Designing a nanobody against a Pseudovibrio Hpt domain

The target is an Hpt domain-containing protein from Pseudovibrio, and the sequence used may be just one domain of it.

Target sequence: MTVQKMDWSHLDRVTFGDASLQKQVLTMFCDQARDFIEQLRVVNASDEAVTILHTLKGSSRGIGANDLADFVEEEEMRCLAGEMIRLDDLFAEIRVVCEIIEGKAAS

The binder is a nanobody of 119 residues, numbered sequentially along its chain rather than by an antibody scheme.

Starting binder: EVQLVESGGGLVQPGGSLRLSCAASGFTFNDYGMSWVRQAPGKGLEWVSYIFPFFDVANYADSVKGRFTISRDNSKNTLYLQMNSLRAEDTASYYCAREPESETEGEVWGQGTLVTVSS

Here is the predicted structure of the unmutated complex.
Amino acid sequence: MTVQKMDWSHLDRVTFGDASLQKQVLTMFCDQARDFIEQLRVVNASDEAVTILHTLKGSSRGIGANDLADFVEEEEMRCLAGEMIRLDDLFAEIRVVCEIIEGKAAS
Amino acid sequence: EVQLVESGGGLVQPGGSLRLSCAASGFTFNDYGMSWVRQAPGKGLEWVSYIFPFFDVANYADSVKGRFTISRDNSKNTLYLQMNSLRAEDTASYYCAREPESETEGEVWGQGTLVTVSS
């Protein structure tokens, strides 16, 4: 069973194989995601939270983190239905992706 | 049905400008990265530019960097390519493309719009 949290072929295609641009975009994503986590601690179950989750979903898909994007989409739908966001689970999913990203950048 | 329809191509003199548009329908435009791709007569495909969803980041092929600007207007479901300082080698059919989010999605392309740069 192969579990891949990142679709690297997608990122390579959209960055035209430019490793410097890849590093820039991946760094921007992780900074954005960490900032969004902190915002969600404050604004859980609100219109602001839905906007944040929608943005995080799209950003995740844009860099090839499709499993994370699917999780965020579920949380967006839960939030729209008036349910509390599962913040600890969301943090864990973001951490997995960003550790993979930061591990690749350090090598 | 997912559709992309390009417009704005035409004949222009070297040094001139054109703005291409790509009207999108049948999908959530805001969630997708979008590309411009061109094919010069008798040549292969060349990815020209890409714009990420939700990031303030766009990417350009070296051949167009500084001359072309990709942008999107999510309220109109429209992708743009502003082409300045046009050269004869920019002559091509220009296609907009919705980049797939996963390996199970297909690429979506428009029909293309022809740009001819000639004296």

The site on the target is mostly helical. It combines nonpolar residues such as Val14, Leu21, Val25 and Met28, a loop carrying Phe16, and a stretch from His54 to Gly62, with charged residues including Arg13, Arg61 and Asp70. Every structure and binding outcome here is computed, and none has been measured. Each round mutates the working design, meaning the best one so far, and is compared with it.

1. Is binding to the target preserved, improved, or reduced following V57P/N59F? Preserved, by prediction. In the binder's CDR2, Val57 rests against the target's Val25 and Met28, while Asn59 hydrogen-bonds to the backbone of target Thr15 and touches Phe16 and Leu21. The variant cannot be placed reliably, so the tie says little about either mutation. Neither is kept.

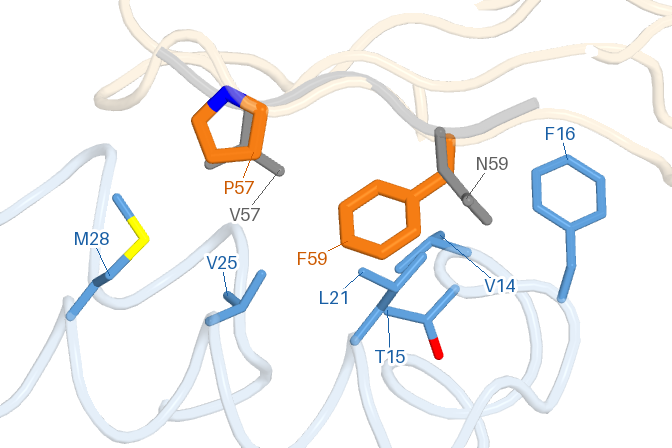
V57P/N59F near target Thr15, Phe16, Leu21, Val25 and Met28, with old side chains gray, new ones orange and target residues blue. Here and below, any dashes link polar atoms that lie close in one sampled model; the text goes by what most predictions agree on, which may be fewer bonds.

2. Should I expect P53S/P100V to boost binding? No, expect no change. Pro53 in CDR2 only grazes the target's Gly58, Ser59 and Gly62, and Pro100 in CDR3 brushes its His10 and Arg13. Neither replacement holds a lasting contact, but there seems to be little to lose. The prolines stay.

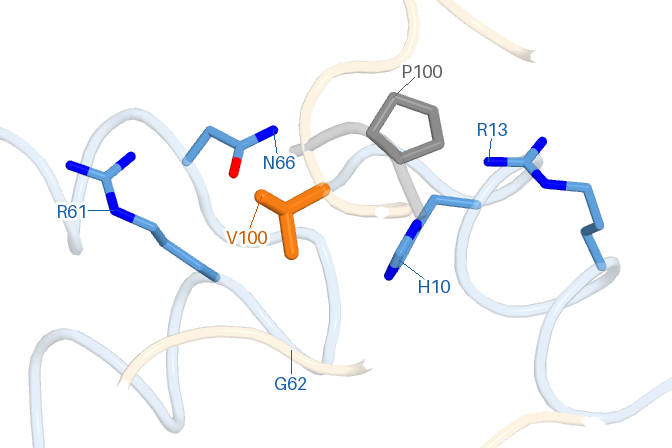
P100V with target His10, Arg13 and Arg61.

3. I'm deciding whether to order the S102R variant. Does it bind better or worse than the working design? Better; predicted binding improves. Ser102 in CDR3 hardly reaches the target's Asn66. The longer arginine forms a salt bridge with target Asp70 and lies against Arg61. The bridge and added contact probably outweigh having two positive charges close together. S102R is carried forward.

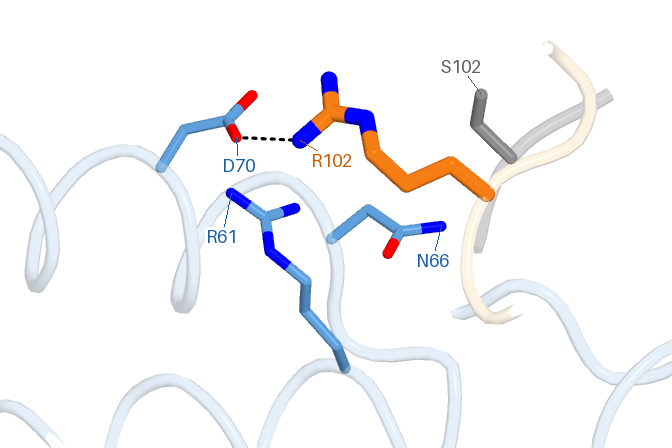
S102R with target Arg61, Asn66 and Asp70.

4. If the binder carried Y50M, would its binding get stronger? No, it is predicted to weaken instead. Tyr50 in CDR2 sits against the target's Val14. The methionine variant has no trustworthy pose, so its contacts cannot explain the drop, though a flexible chain may be a poor substitute for a flat ring. Tyr50 stays.

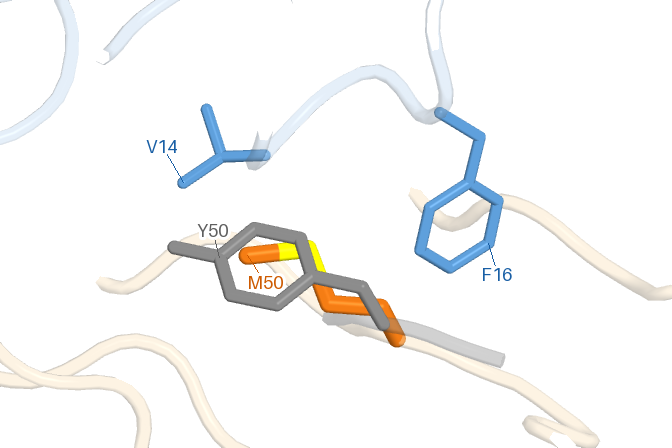
Y50M with target Val14 and Phe16.

5. Would V57F strengthen how the binder grips the target? No, the modelled grip weakens. The binder's Val57 fits against target Val25 and Met28. Phenylalanine is also nonpolar but may be too bulky there, which remains a guess because this complex is not modelled with confidence. Val57 stays.

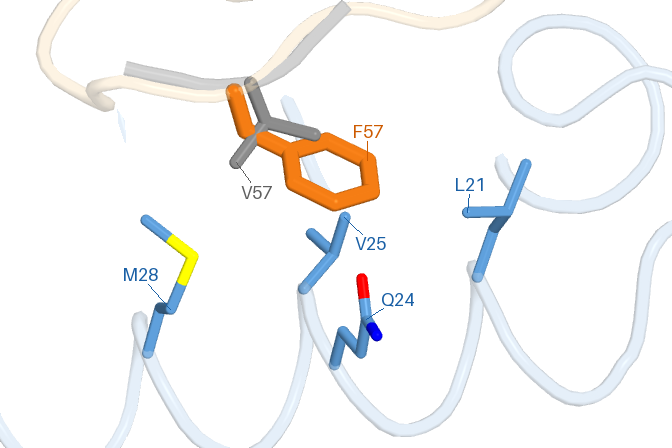
V57F with target Leu21, Val25 and Met28.

6. Is binding preserved, improved, or reduced following G33M? Improved, in the prediction. Gly33 in CDR1 has no side chain and no lasting contact, whereas methionine reaches the target's Val14 and Gly62, apparently filling an empty space with nonpolar bulk. The binder's Tyr50 and Ala61 also gain contact with target Phe16, and its Phe55 with target Gln32. G33M joins the working design.

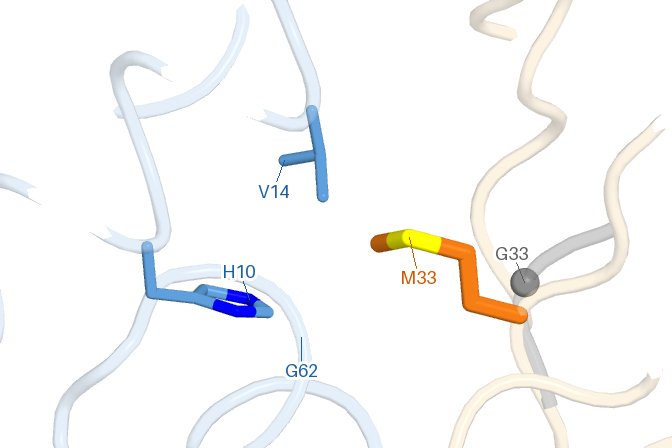
G33M with target His10, Val14 and Gly62.

7. Should I expect D31S to boost binding? No, the prediction is for no change. Asp31 in CDR1 lies against the target's His54 and hydrogen-bonds to it. Serine only skims His54 and Gly58, which suggests that this bond contributes little. The mutation is not adopted.

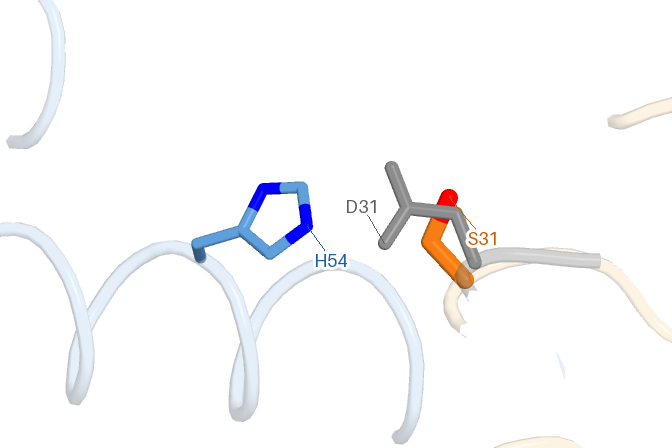
D31S with target His54.

8. Is Y50F a better or worse variant to order than the working design? Neither, its predicted binding is about the same. Phenylalanine keeps the tyrosine's contacts with target Val14 and Phe16 and adds Arg13. Together with the methionine result, this suggests that the aromatic ring matters and the hydroxyl is dispensable. Tyr50 remains.

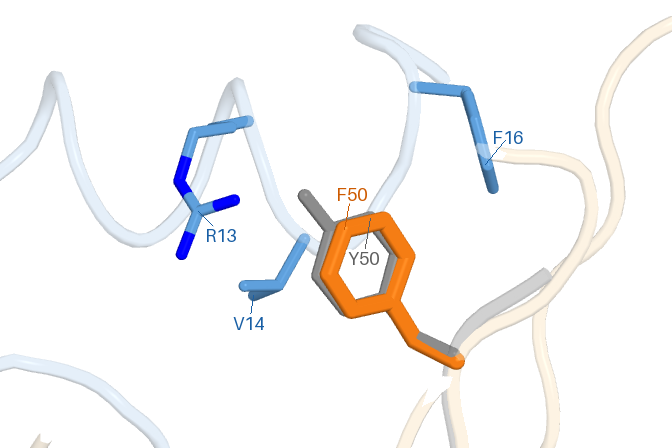
Y50F with target Arg13, Val14 and Phe16.

9. If the binder carried N59S, would its binding get stronger? Yes, it is predicted to get much stronger. In the working design, Asn59 now hydrogen-bonds to the backbone of target Val14 and touches Thr15, Phe16 and Leu21. Serine keeps all of this except the Leu21 contact. The contacts alone do not explain so large a gain, but the shorter side chain may make the same bond with less crowding. N59S is carried forward.

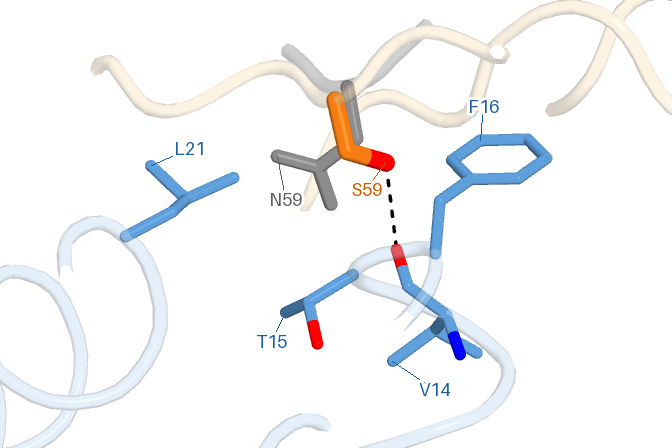
N59S with target Val14, Thr15, Phe16 and Leu21.

10. Would E103G strengthen the binder's grip? No, computed binding stays roughly where it was. Neither glutamate nor glycine at this CDR3 position engages the target consistently. The binder's Glu101 gains a salt bridge with target Arg61, to no evident benefit. Glu103 stays.

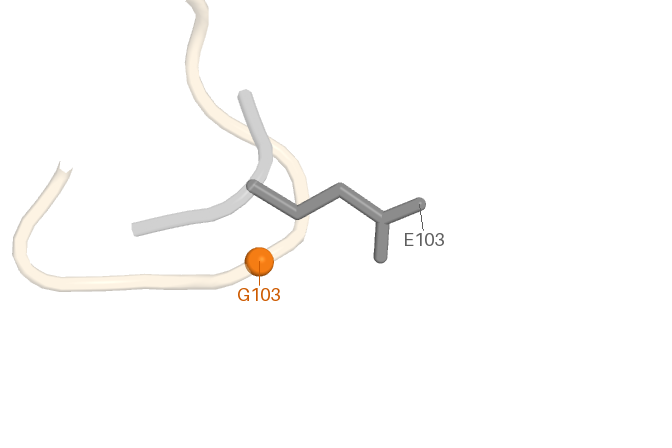
E103G, with no target residue near enough to draw.

11. Is binding preserved, improved, or reduced following F54I? The model has it preserved. Phe54 in CDR2 covers the target's Thr55 and Gly58, and isoleucine covers its Thr55 and Ser59. The binder's Phe52 and Pro53 gain contacts with target Leu11 and Gly62 respectively, while its Val57 loses Val25. Either nonpolar side chain seems to serve, and Phe54 is retained.

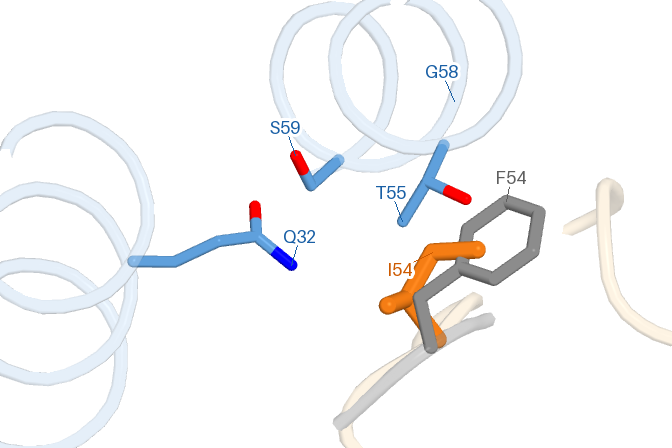
F54I with target Thr55, Gly58 and Ser59.

12. Should I expect P100G to boost binding? No, expect much the same. This CDR3 position has no persistent target contact before or after. The binder's Glu101 again picks up its salt bridge with target Arg61, but a potentially looser loop brings no apparent advantage. Pro100 stays.

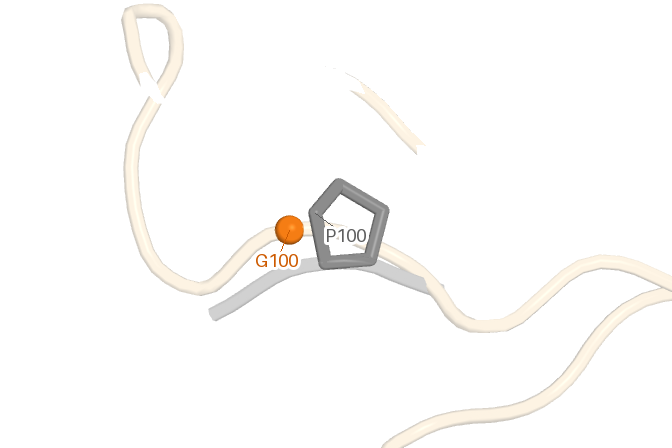
P100G, with no target residue within drawing range.

13. If I order E101R, does it bind better or worse than the working design? Neither, the two are predicted to be about level. Glu101 in CDR3 leans on the target's Arg61, while arginine makes only glancing contact with Arg61 and Asn66. That even a charge reversal is tolerated suggests this position carries little of the interface. Glu101 is kept.

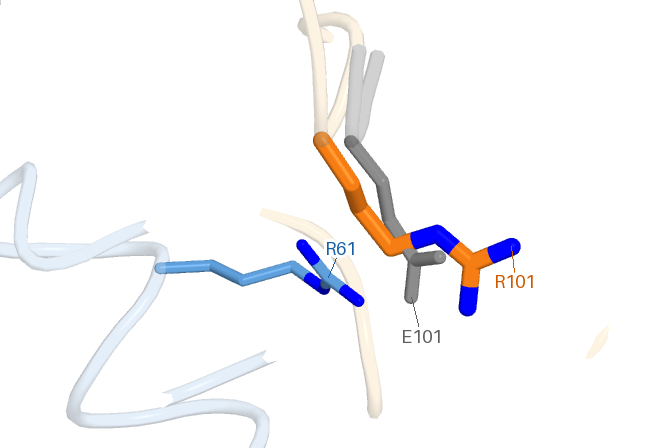
E101R with target Arg61.

14. If the binder carried E99W, would its binding get stronger? No, the model says it would weaken. Glu99 in CDR3 has no stable contact in the working design, although it paired with target Arg13 at the start. Tryptophan reaches target His10 and new contacts appear elsewhere, but the binder's Trp47, Phe54 and Phe55 lose the target's Phe16, Gly58 and Ser59, respectively. The large ring may nudge the binder out of its seat. Glu99 stays.

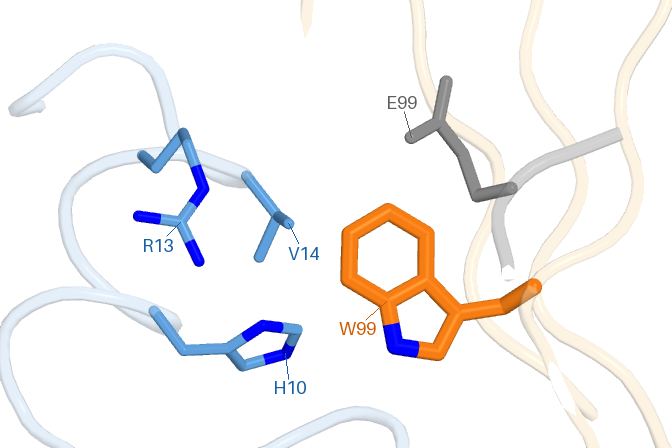
E99W with target His10, Arg13 and Val14.

15. Would S59M strengthen the binder's grip? No, the predicted grip is far weaker. Methionine still touches target Thr15 and Phe16 and adds Leu21, but it loses the serine's hydrogen bond to the Val14 backbone. Nearby, the binder's Phe52, Phe55 and Val57 lose target Thr15, Val25 and Leu21, respectively. A lost bond and added bulk probably both contribute, and the serine stays.

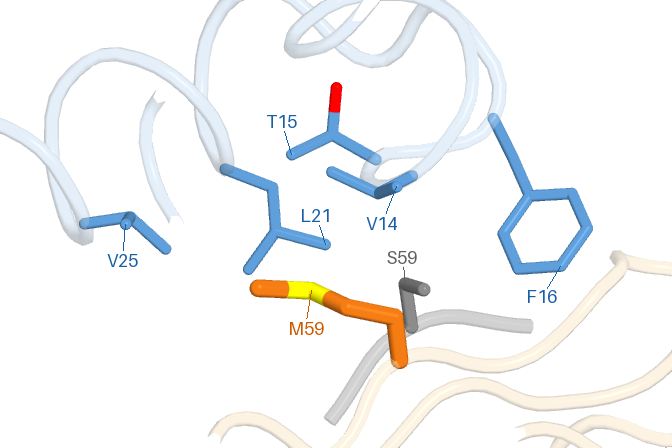
S59M with target Val14, Thr15, Phe16 and Leu21.

16. Is binding preserved, improved, or reduced following S59V? Sharply reduced, by prediction. Valine touches target Phe16 and Leu21 but gives up Thr15 and the bond to Val14. The binder's Phe52 also loses Thr15, and its Val57 loses Leu21 and Val25. Since even a compact nonpolar residue fares poorly, the serine hydroxyl is likely to matter. The mutation is set aside.

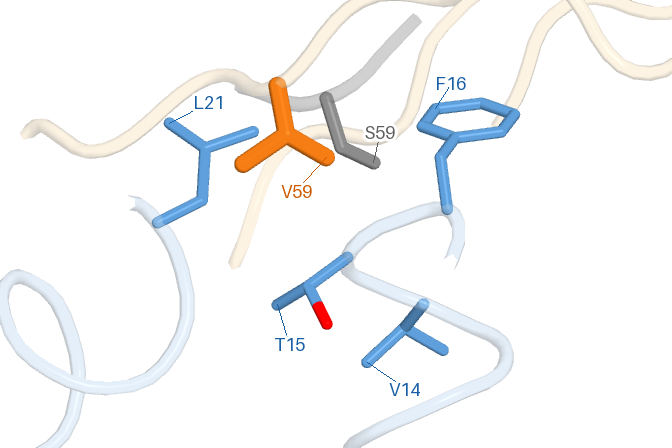
S59V with target Val14, Thr15, Phe16 and Leu21.

17. Should I expect S59L to boost binding? No, expect a steep decline. Leucine spreads across target Thr15, Phe16, Leu21 and Val25 but cannot make the serine's hydrogen bond. The binder's Trp47, Phe52 and Phe55 lose Phe16, Thr15 and Val25, respectively. More nonpolar contact here seems to come at the neighbors' expense, so the serine remains.

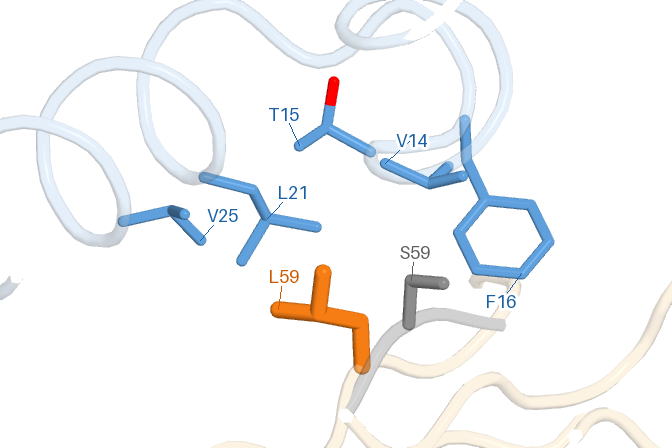
S59L with target Thr15, Phe16, Leu21 and Val25.

18. Should I order F29V/F55L, and does it bind better or worse than the working design? Better; modelled binding improves. Binder position 29, in CDR1, stays off the target with either residue. In CDR2, Leu55 keeps the phenylalanine's contacts with the target's Met28, Phe29 and Ser59 but drops Val25 and Gln32. The binder's Pro53 now settles against target Gly58 and Gly62, and its Phe54 reaches His54. The loop may sit closer, but the two mutations come together and neither can take the credit alone. Both are kept.

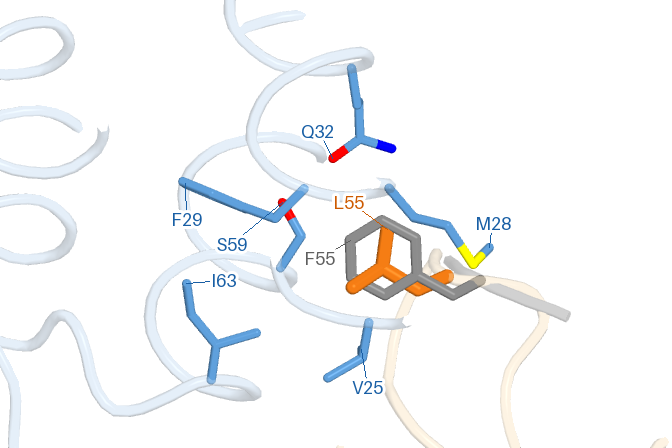
F55L with target Val25, Met28, Phe29, Gln32 and Ser59.

The best design overall carries F29V/G33M/F55L/N59S/S102R. It is predicted to bind far better than the starting nanobody, and its interface is modelled with confidence.

Final binder: EVQLVESGGGLVQPGGSLRLSCAASGFTVNDYMMSWVRQAPGKGLEWVSYIFPFLDVASYADSVKGRFTISRDNSKNTLYLQMNSLRAEDTASYYCAREPERETEGEVWGQGTLVTVSS

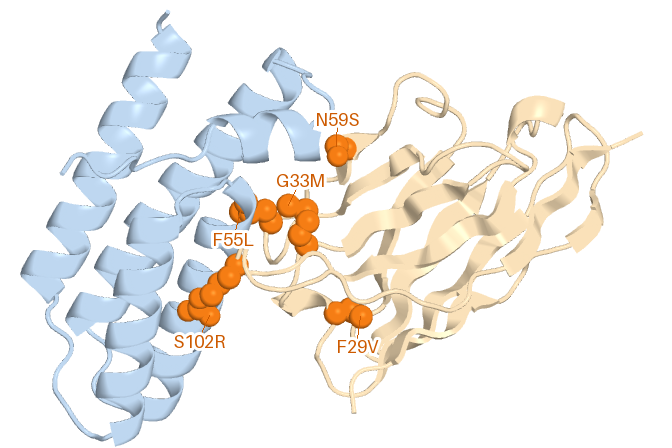
The final complex, with the target pale blue, the binder pale orange and side chains that differ from the start as orange spheres.

What does this target want from a binder? The predictions favor a largely nonpolar interface centered on CDR2. The binder's Phe52 spans target Leu11, Val14, Thr15, Val25 and Gly62, and an aromatic ring at binder position 50 covers Val14 and Phe16, with framework Trp47 and Ala61 also meeting Phe16. Phenylalanine or isoleucine suits position 54, leucine at 55 works alongside valine at 29, and a compact valine suits 57. Methionine at 33 in CDR1 extends this surface over target Val14 and Gly62.

The strongest predicted preference is at binder position 59, for a small serine that hydrogen-bonds to the target's Val14 backbone. Arginine at 102 is also favored and can reach an acidic partner, target Asp70 at first and Glu73 in the final model. That model also pairs binder Glu99 with target Arg13 and binder Lys65 with target Asp18. Binder positions 31, 100, 101 and 103 tolerate the substitutions tried. The predictions argue against methionine at 50, phenylalanine at 57, tryptophan at 99 and, above all, replacing the serine at 59 with methionine, valine or leucine.